The target is the HicB-like antitoxin of toxin-antitoxin system domain-containing protein from the Parcubacteria group.

Target sequence: MHKNVNFSLPVMITKQNKRFVAYTPALDIATSGKTEKEVKKRFSEIVKLFLEEIIEAGTVSDVLTELGWKKEKESWTPPRVVSSLALSLQVRAFA

Starting nanobody, numbered sequentially along the chain: QVQLQESGGGLVQAGGSLRLSCAASGSIISDLYVDWDRQAPGKQRELVATISRSGRTKYADSVKGRFTISRDNAKNTVYLQMNSLKPEDTAVYYCNAKSFSRGEMAEEYWGQGTQVTVSS

All structures here are computed models, and the binding outcomes are predictions drawn from them rather than measurements.

The first step is F100W, in the nanobody's CDR3, where Phe100 rests against the target's helical residues Ile46, Leu49, Phe50 and Glu53. The variant is predicted to bind more tightly than the starting design and becomes the current lead. Trp100 keeps the three hydrophobic partners but leaves Glu53, while the binder's Arg102 gives up target Phe50 and gains a salt bridge with Asp28. The larger ring may cover the hydrophobic patch better, or the benefit may come through the shift of Arg102.

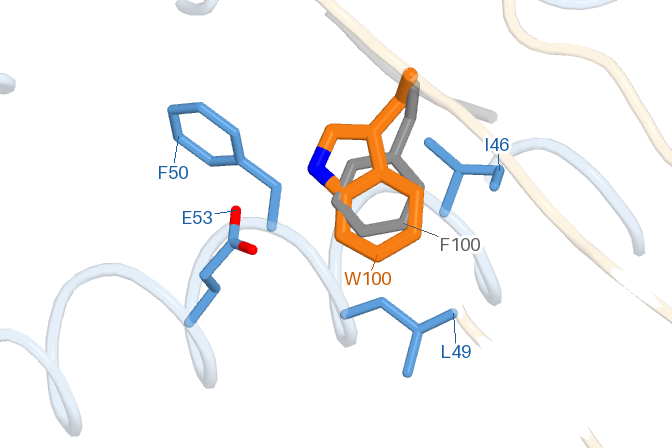
F100W beside target Ile46, Leu49, Phe50 and Glu53, with the old side chain gray, the new one orange and target residues blue. Dashes in these pictures mark polar contacts in a single prediction; the text counts only contacts that most of the models share.

The next step pairs Y33H in CDR1 with E104Q in CDR3. Tyr33 lies against target Leu49, and Glu104 only grazes target Ala30. As far as predicted binding goes, the pair is neutral, and the lead is unchanged. His33 and Gln104 reproduce the old contacts, suggesting that a smaller ring suffices at 33 and that the charge at 104 matters little.

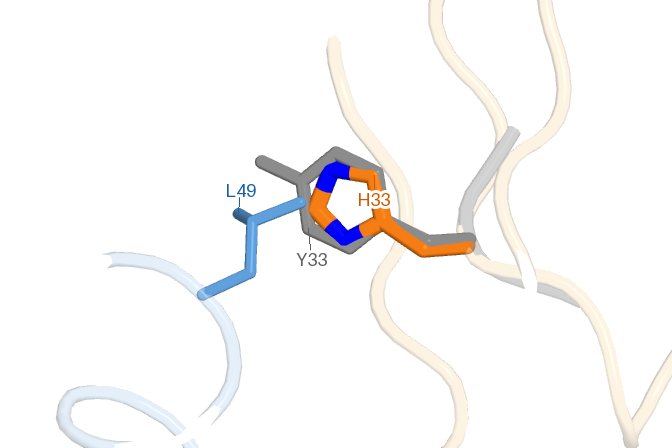
Y33H beside target Leu49.

Two CDR3 mutations, S101G and E108Y, follow. Ser101 brushes target Asp28, and Glu108 forms a salt bridge with target Arg42. As a result of the pair, predicted affinity is gained, and both are carried forward. Gly101 remains marginal to the interface, whereas Tyr108 lies against target Arg42 and Ile46 and hydrogen-bonds to Glu45 and the Arg42 backbone. Tyrosine plausibly suits this mixed surface by offering both a nonpolar ring and a hydroxyl, although this step cannot separate the two mutations.

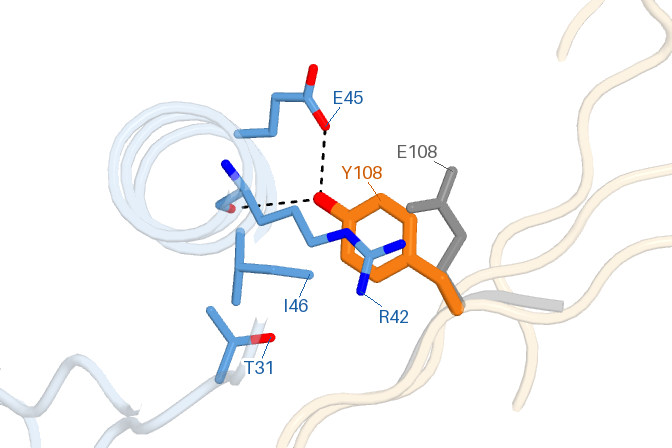
E108Y with target Thr31, Arg42, Glu45 and Ile46.

K98Q alters a CDR3 lysine that lies along target Ile46 and Leu49. As a variant of the current lead, it is predicted to be a much weaker binder and is dropped. The model cannot place it reliably on the target, so its contacts are unknown. Lysine's long hydrocarbon stem may suit the hydrophobic pair, and its charge the acidic surroundings, in a way that the shorter, neutral glutamine cannot match.

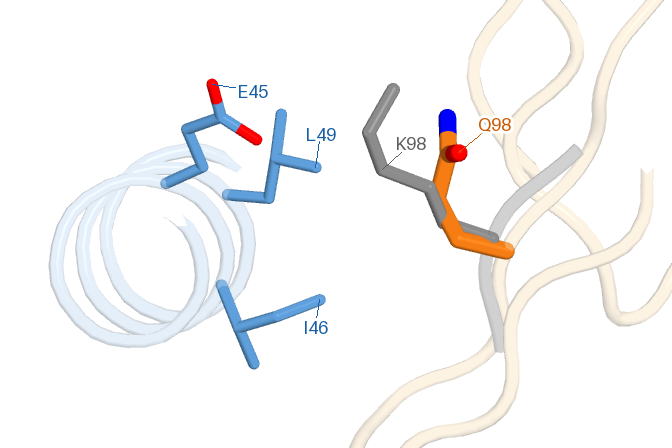
K98Q near target Glu45, Ile46 and Leu49, with the variant laid onto the earlier design's pose.

G101T and G103E add side chains to two CDR3 glycines. Gly101 skims target Asp28, while Gly103 hydrogen-bonds to it through the main chain, including a backbone-to-backbone bond. For this variant, the predicted strength of binding shrinks sharply, and the lead stands. Neither new residue holds a steady target contact, and the binder's Ala106 no longer rests against target Thr31. Glu103 may be repelled by Asp28, or the branched Thr101 may distort the loop.

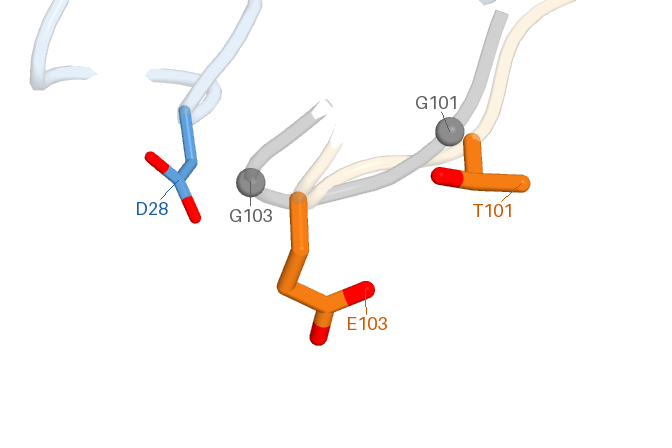
G103E and G101T near target Asp28.

In CDR2, R53Y replaces an arginine that forms a salt bridge with target Glu53. The substitution is predicted to weaken the interaction greatly and is not kept. No dependable binding arrangement emerges for the variant. Since tyrosine cannot supply a positive charge, loss of the ion pair is a likely cause.

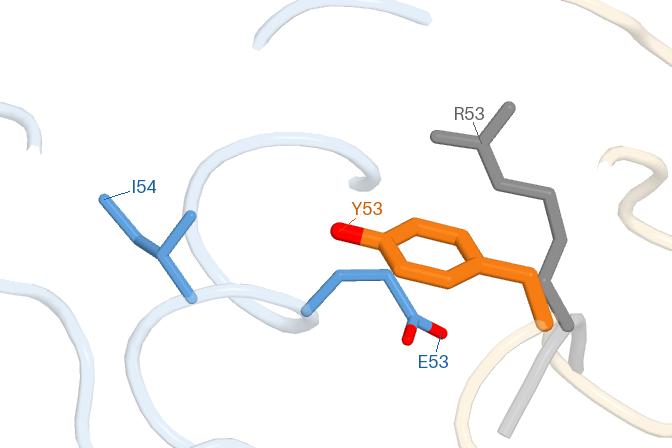
R53Y near target Glu53 and Ile54.

S54G and K58V also fall in CDR2. In the current lead, Ser54 hydrogen-bonds to target Glu56, and Lys58 pairs with target Glu52. The variant is predicted to bind less tightly than the lead and is set aside. It docks differently, with Val58 against target Ile46, Leu49 and Phe50 and Gly54 just reaching Asp28. Removing these polar links to the acidic helix may undermine the original orientation, and the new hydrophobic contacts apparently do not compensate.

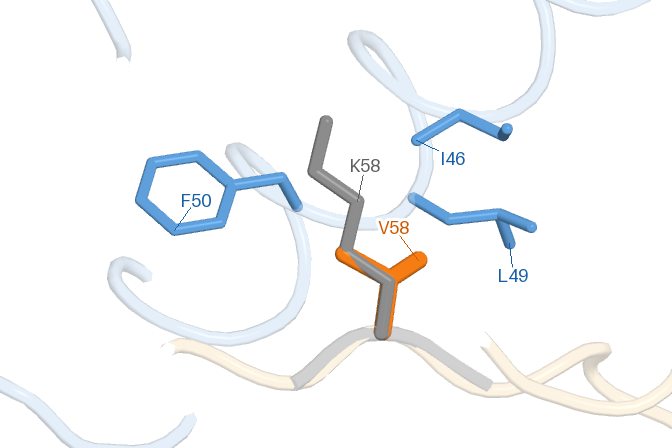
K58V with target Ile46, Leu49 and Phe50, the old binder laid onto the new pose.

R56K exchanges one basic CDR2 residue for another, where Arg56 leans against target Glu56. In terms of predicted binding the mutation is neutral, and the lead retains arginine. Lys56 makes the same contact, so either long, positive side chain seems adequate here.

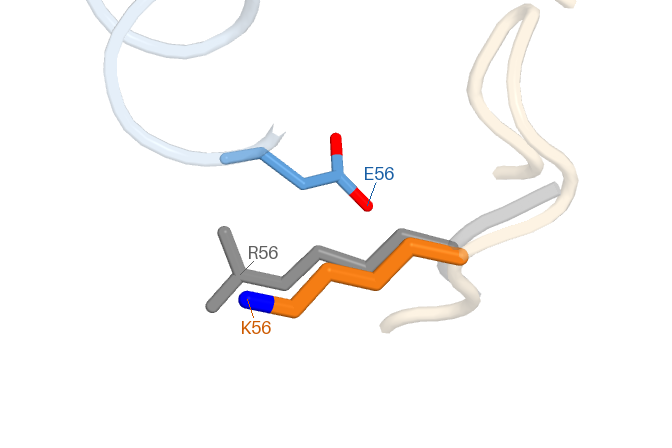
R56K beside target Glu56.

S52K and S54L replace two CDR2 serines. Ser52 only just meets target Glu56, and Ser54 hydrogen-bonds to it. With these mutations, predicted affinity rises, and the variant becomes the current lead. Lys52 forms a salt bridge with Glu56, while Leu54 spreads over target Glu53, Glu56 and Ala57. An ion pair and a broader nonpolar contact plausibly outweigh the lost hydrogen bond, though their separate shares are unresolved.

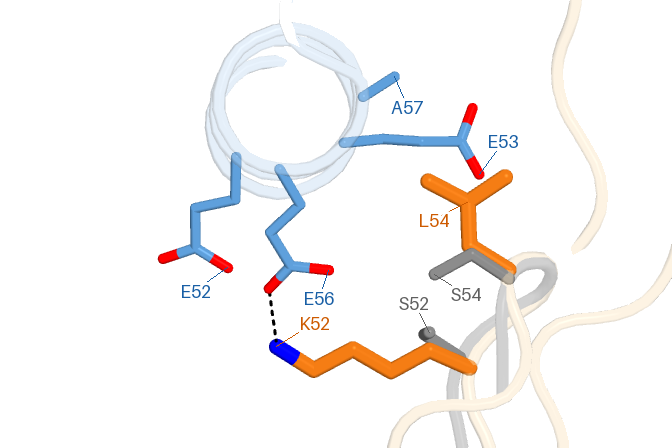
S54L and S52K with target Glu52, Glu53, Glu56 and Ala57.

The next step combines R56E with Y108L. Arg56 contacts target Glu56, and Tyr108 engages target Arg42, Glu45 and Ile46. This variant is expected to be a far weaker binder than the current lead and is discarded. Its position on the target is uncertain. The mutations would put a negative charge beside an acidic target residue and remove the tyrosine's ring and hydroxyl, and either change could be responsible.

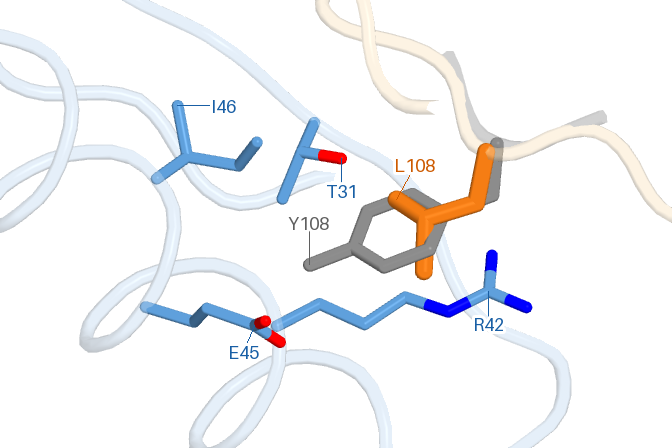
Y108L with target Thr31, Arg42, Glu45 and Ile46.

G103R and Y108D change the glycine bonded to target Asp28 and the tyrosine lying on target Arg42 and Ile46. For this variant, predicted binding strength declines, so neither is adopted. Arg103 preserves the backbone-to-backbone bond and adds a salt bridge with Asp28, showing that the modelled loop can accommodate a side chain there. Asp108, however, hardly reaches Arg42. The binder's Lys98 leaves target Ile46 and Leu49 to pair with Glu45, its Leu54 loses target Glu56, and its Met105 picks up target Ser32. The new salt bridges seem not to repay the lost packing.

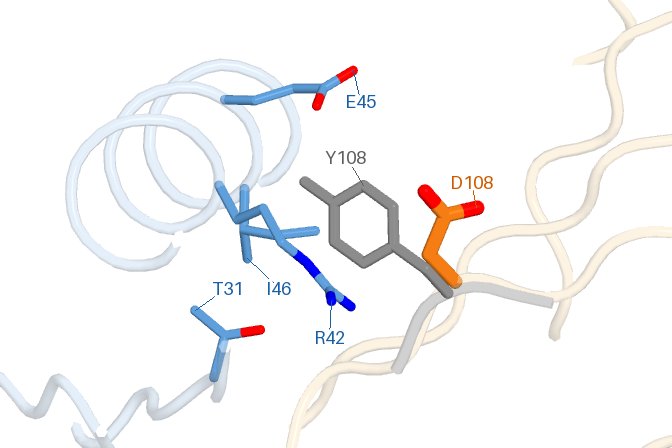
Y108D with target Thr31, Arg42, Glu45 and Ile46.

L54Y and R56L revisit CDR2, where Leu54 covers target Glu53, Glu56 and Ala57 and Arg56 adjoins target Glu56. The pair is predicted to weaken the interaction, leaving the lead in place. Tyr54 still contacts both glutamates and hydrogen-bonds to Glu56 but loses Ala57, and Leu56 finds no lasting partner. The cost may lie in the fit at 54, the lost length and charge at 56, or both.

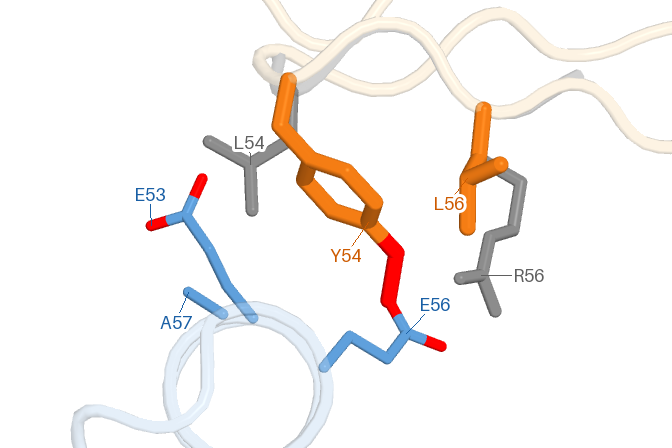
L54Y and R56L with target Glu53, Glu56 and Ala57.

Y108D is next made alone, removing the tyrosine that contacts target Arg42, Glu45 and Ile46. The resulting complex is predicted to be less tight than that of the current lead, and tyrosine stays. Asp108 makes no persistent contact; elsewhere, the binder's Trp100 gains target Glu53 and its Leu54 loses target Glu56. This isolates the advantage of tyrosine over aspartate, which is probably too short to span the site and may be disfavored near Glu45.

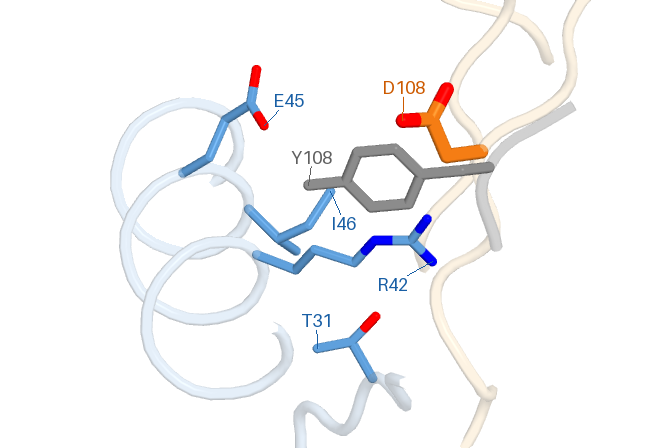
The single mutation Y108D with target Thr31, Arg42, Glu45 and Ile46.

W100F and M105I exchange hydrophobic CDR3 residues. Trp100 sits on target Ile46, Leu49 and Phe50, and Met105 on the strand residues Val21, Ala30 and Thr31. For predicted binding the combination is neutral, and the lead is kept. Phe100 has the same partners, while Ile105 retains only Thr31. The binder's Arg102 returns from target Asp28 to Phe50, and its Lys98 loses target Ile46. The contacts do not explain why these losses carry no apparent cost, but tryptophan's earlier advantage may depend on context or be offset by Ile105.

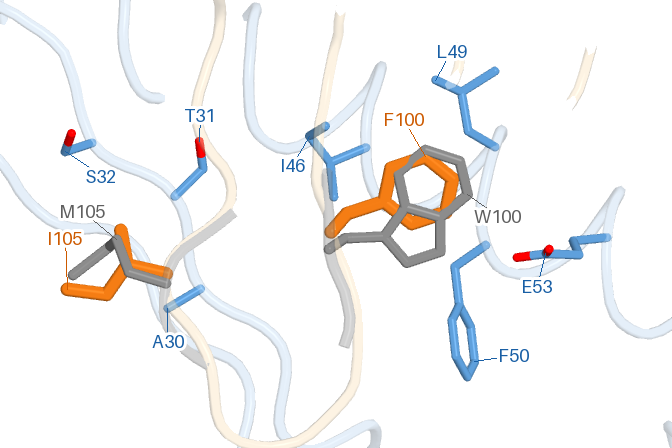
W100F and M105I with target Ala30, Thr31, Ser32, Ile46, Leu49, Phe50 and Glu53.

K52S is then combined with Y108D, changing the lysine paired with target Glu56 and the tyrosine at target Arg42, Glu45 and Ile46. Much predicted affinity is lost as a result, and the variant is dropped. Ser52 offers Glu56 only a hydrogen bond, and Asp108 has slight contact with Arg42. The decline exceeds that for Y108D alone, which suggests that the Lys52 salt bridge contributes in its own right.

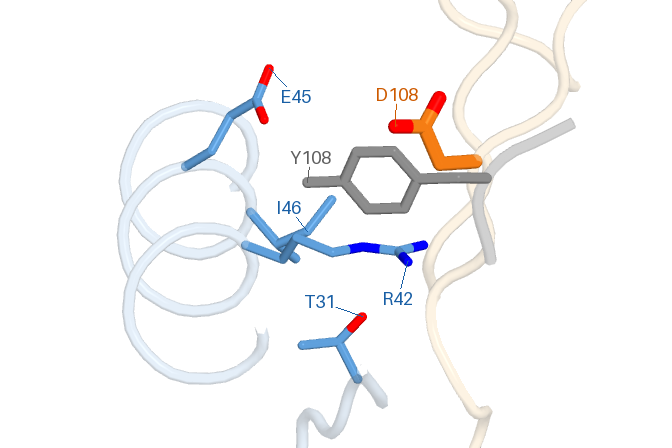
Y108D, from the variant also carrying K52S, with target Thr31, Arg42, Glu45 and Ile46.

Y33D and Y108G replace two tyrosines, one against target Leu49 and the other against target Arg42 and Ile46. Relative to the current lead, this is predicted to be a much poorer binder, and it is not retained. The model settles on no trustworthy placement. Aspartate, unlike the histidine tolerated earlier, offers Leu49 no ring, and glycine leaves the other site bare, so both may contribute.

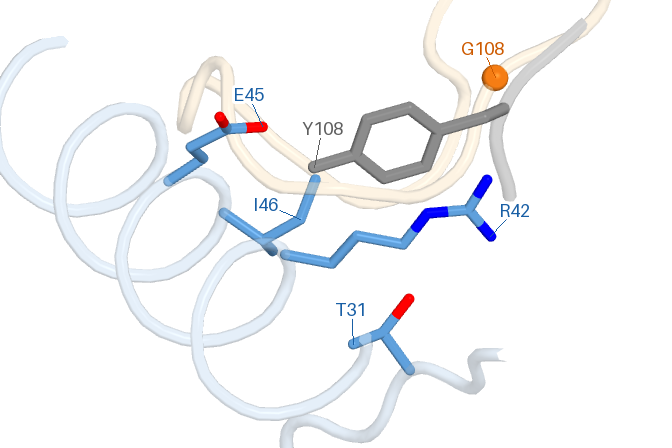
Y108G near target Thr31, Arg42, Glu45 and Ile46, with the variant laid onto the earlier design's pose.

K52N and Y108E again alter the lysine bridging to target Glu56 and the tyrosine spanning target Arg42, Glu45 and Ile46. For this variant, the computed strength of binding falls, and the lead holds. Asn52 hydrogen-bonds to Glu56, and Glu108 restores the earlier salt bridge with Arg42. That ion pair appears insufficient to make up for both the tyrosine's broader contact and the charge at 52.

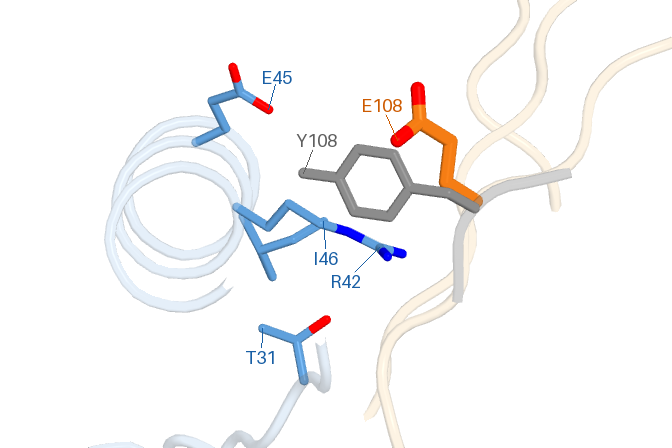
Y108E with target Thr31, Arg42, Glu45 and Ile46.

R53K conserves the charge of the CDR2 arginine paired with target Glu53. It is predicted to weaken the interaction and is not adopted. Lys53 keeps the salt bridge, but the binder's Leu54 loses its contact with that glutamate, while Trp100 now touches and hydrogen-bonds to it. Charge alone thus seems insufficient, and arginine's broader, longer-reaching head may hold Glu53 in a more favorable arrangement.

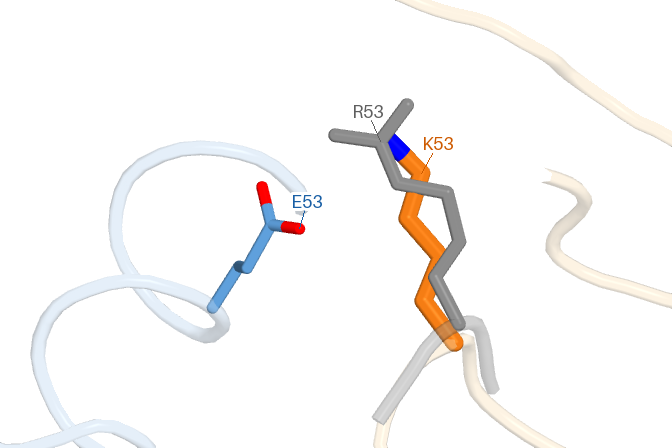
R53K beside target Glu53.

The best design overall carries S52K, S54L, F100W, S101G and E108Y. It is predicted to bind far better than the starting nanobody, although its modelled interface is only moderately confident.

Final sequence: QVQLQESGGGLVQAGGSLRLSCAASGSIISDLYVDWDRQAPGKQRELVATIKRLGRTKYADSVKGRFTISRDNAKNTVYLQMNSLKPEDTAVYYCNAKSWGRGEMAEYYWGQGTQVTVSS

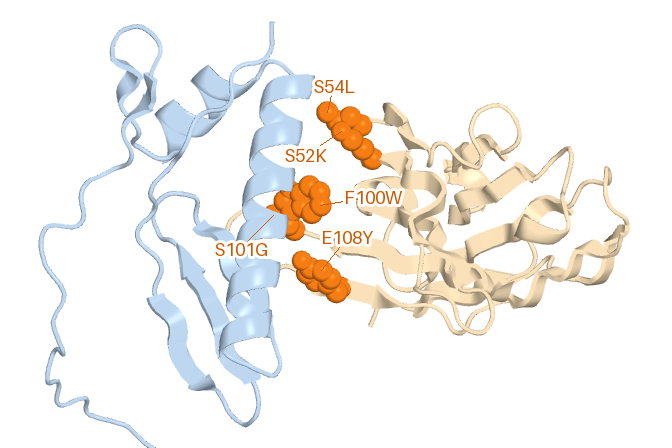
The final complex, with the target pale blue, the binder pale orange and side chains that differ from the start as orange spheres.

The predictions favor a binder that meets the target's acidic helical residues with positive charge and covers the adjoining hydrophobic patch. In CDR2, this means arginine at 53 for target Glu53, lysine at 52 and arginine or lysine at 56 for target Glu56, and leucine at 54 reaching target Ala57. Over target Ile46, Leu49 and Phe50, they favor lysine at binder position 98, tryptophan or in some settings phenylalanine at 100, and a ring at 33. Tyrosine at 108 serves target Arg42, Glu45 and Ile46 together.

Along the target's strand, the favored models preserve backbone hydrogen bonds from binder Gly103 to Asp28 and from binder Ala106 to Ala30 and Thr31, with a hydrophobic residue at 105. Binder Arg102 pairs with target Asp28 and Glu66, though it was never varied. The predictions argue against replacing Arg53, neutralizing Lys98 or putting aspartate at 108. Less directly, since the mutations came in pairs, they also disfavor acidic residues at 33, 56 and 103 and the removal of CDR2's positive charges.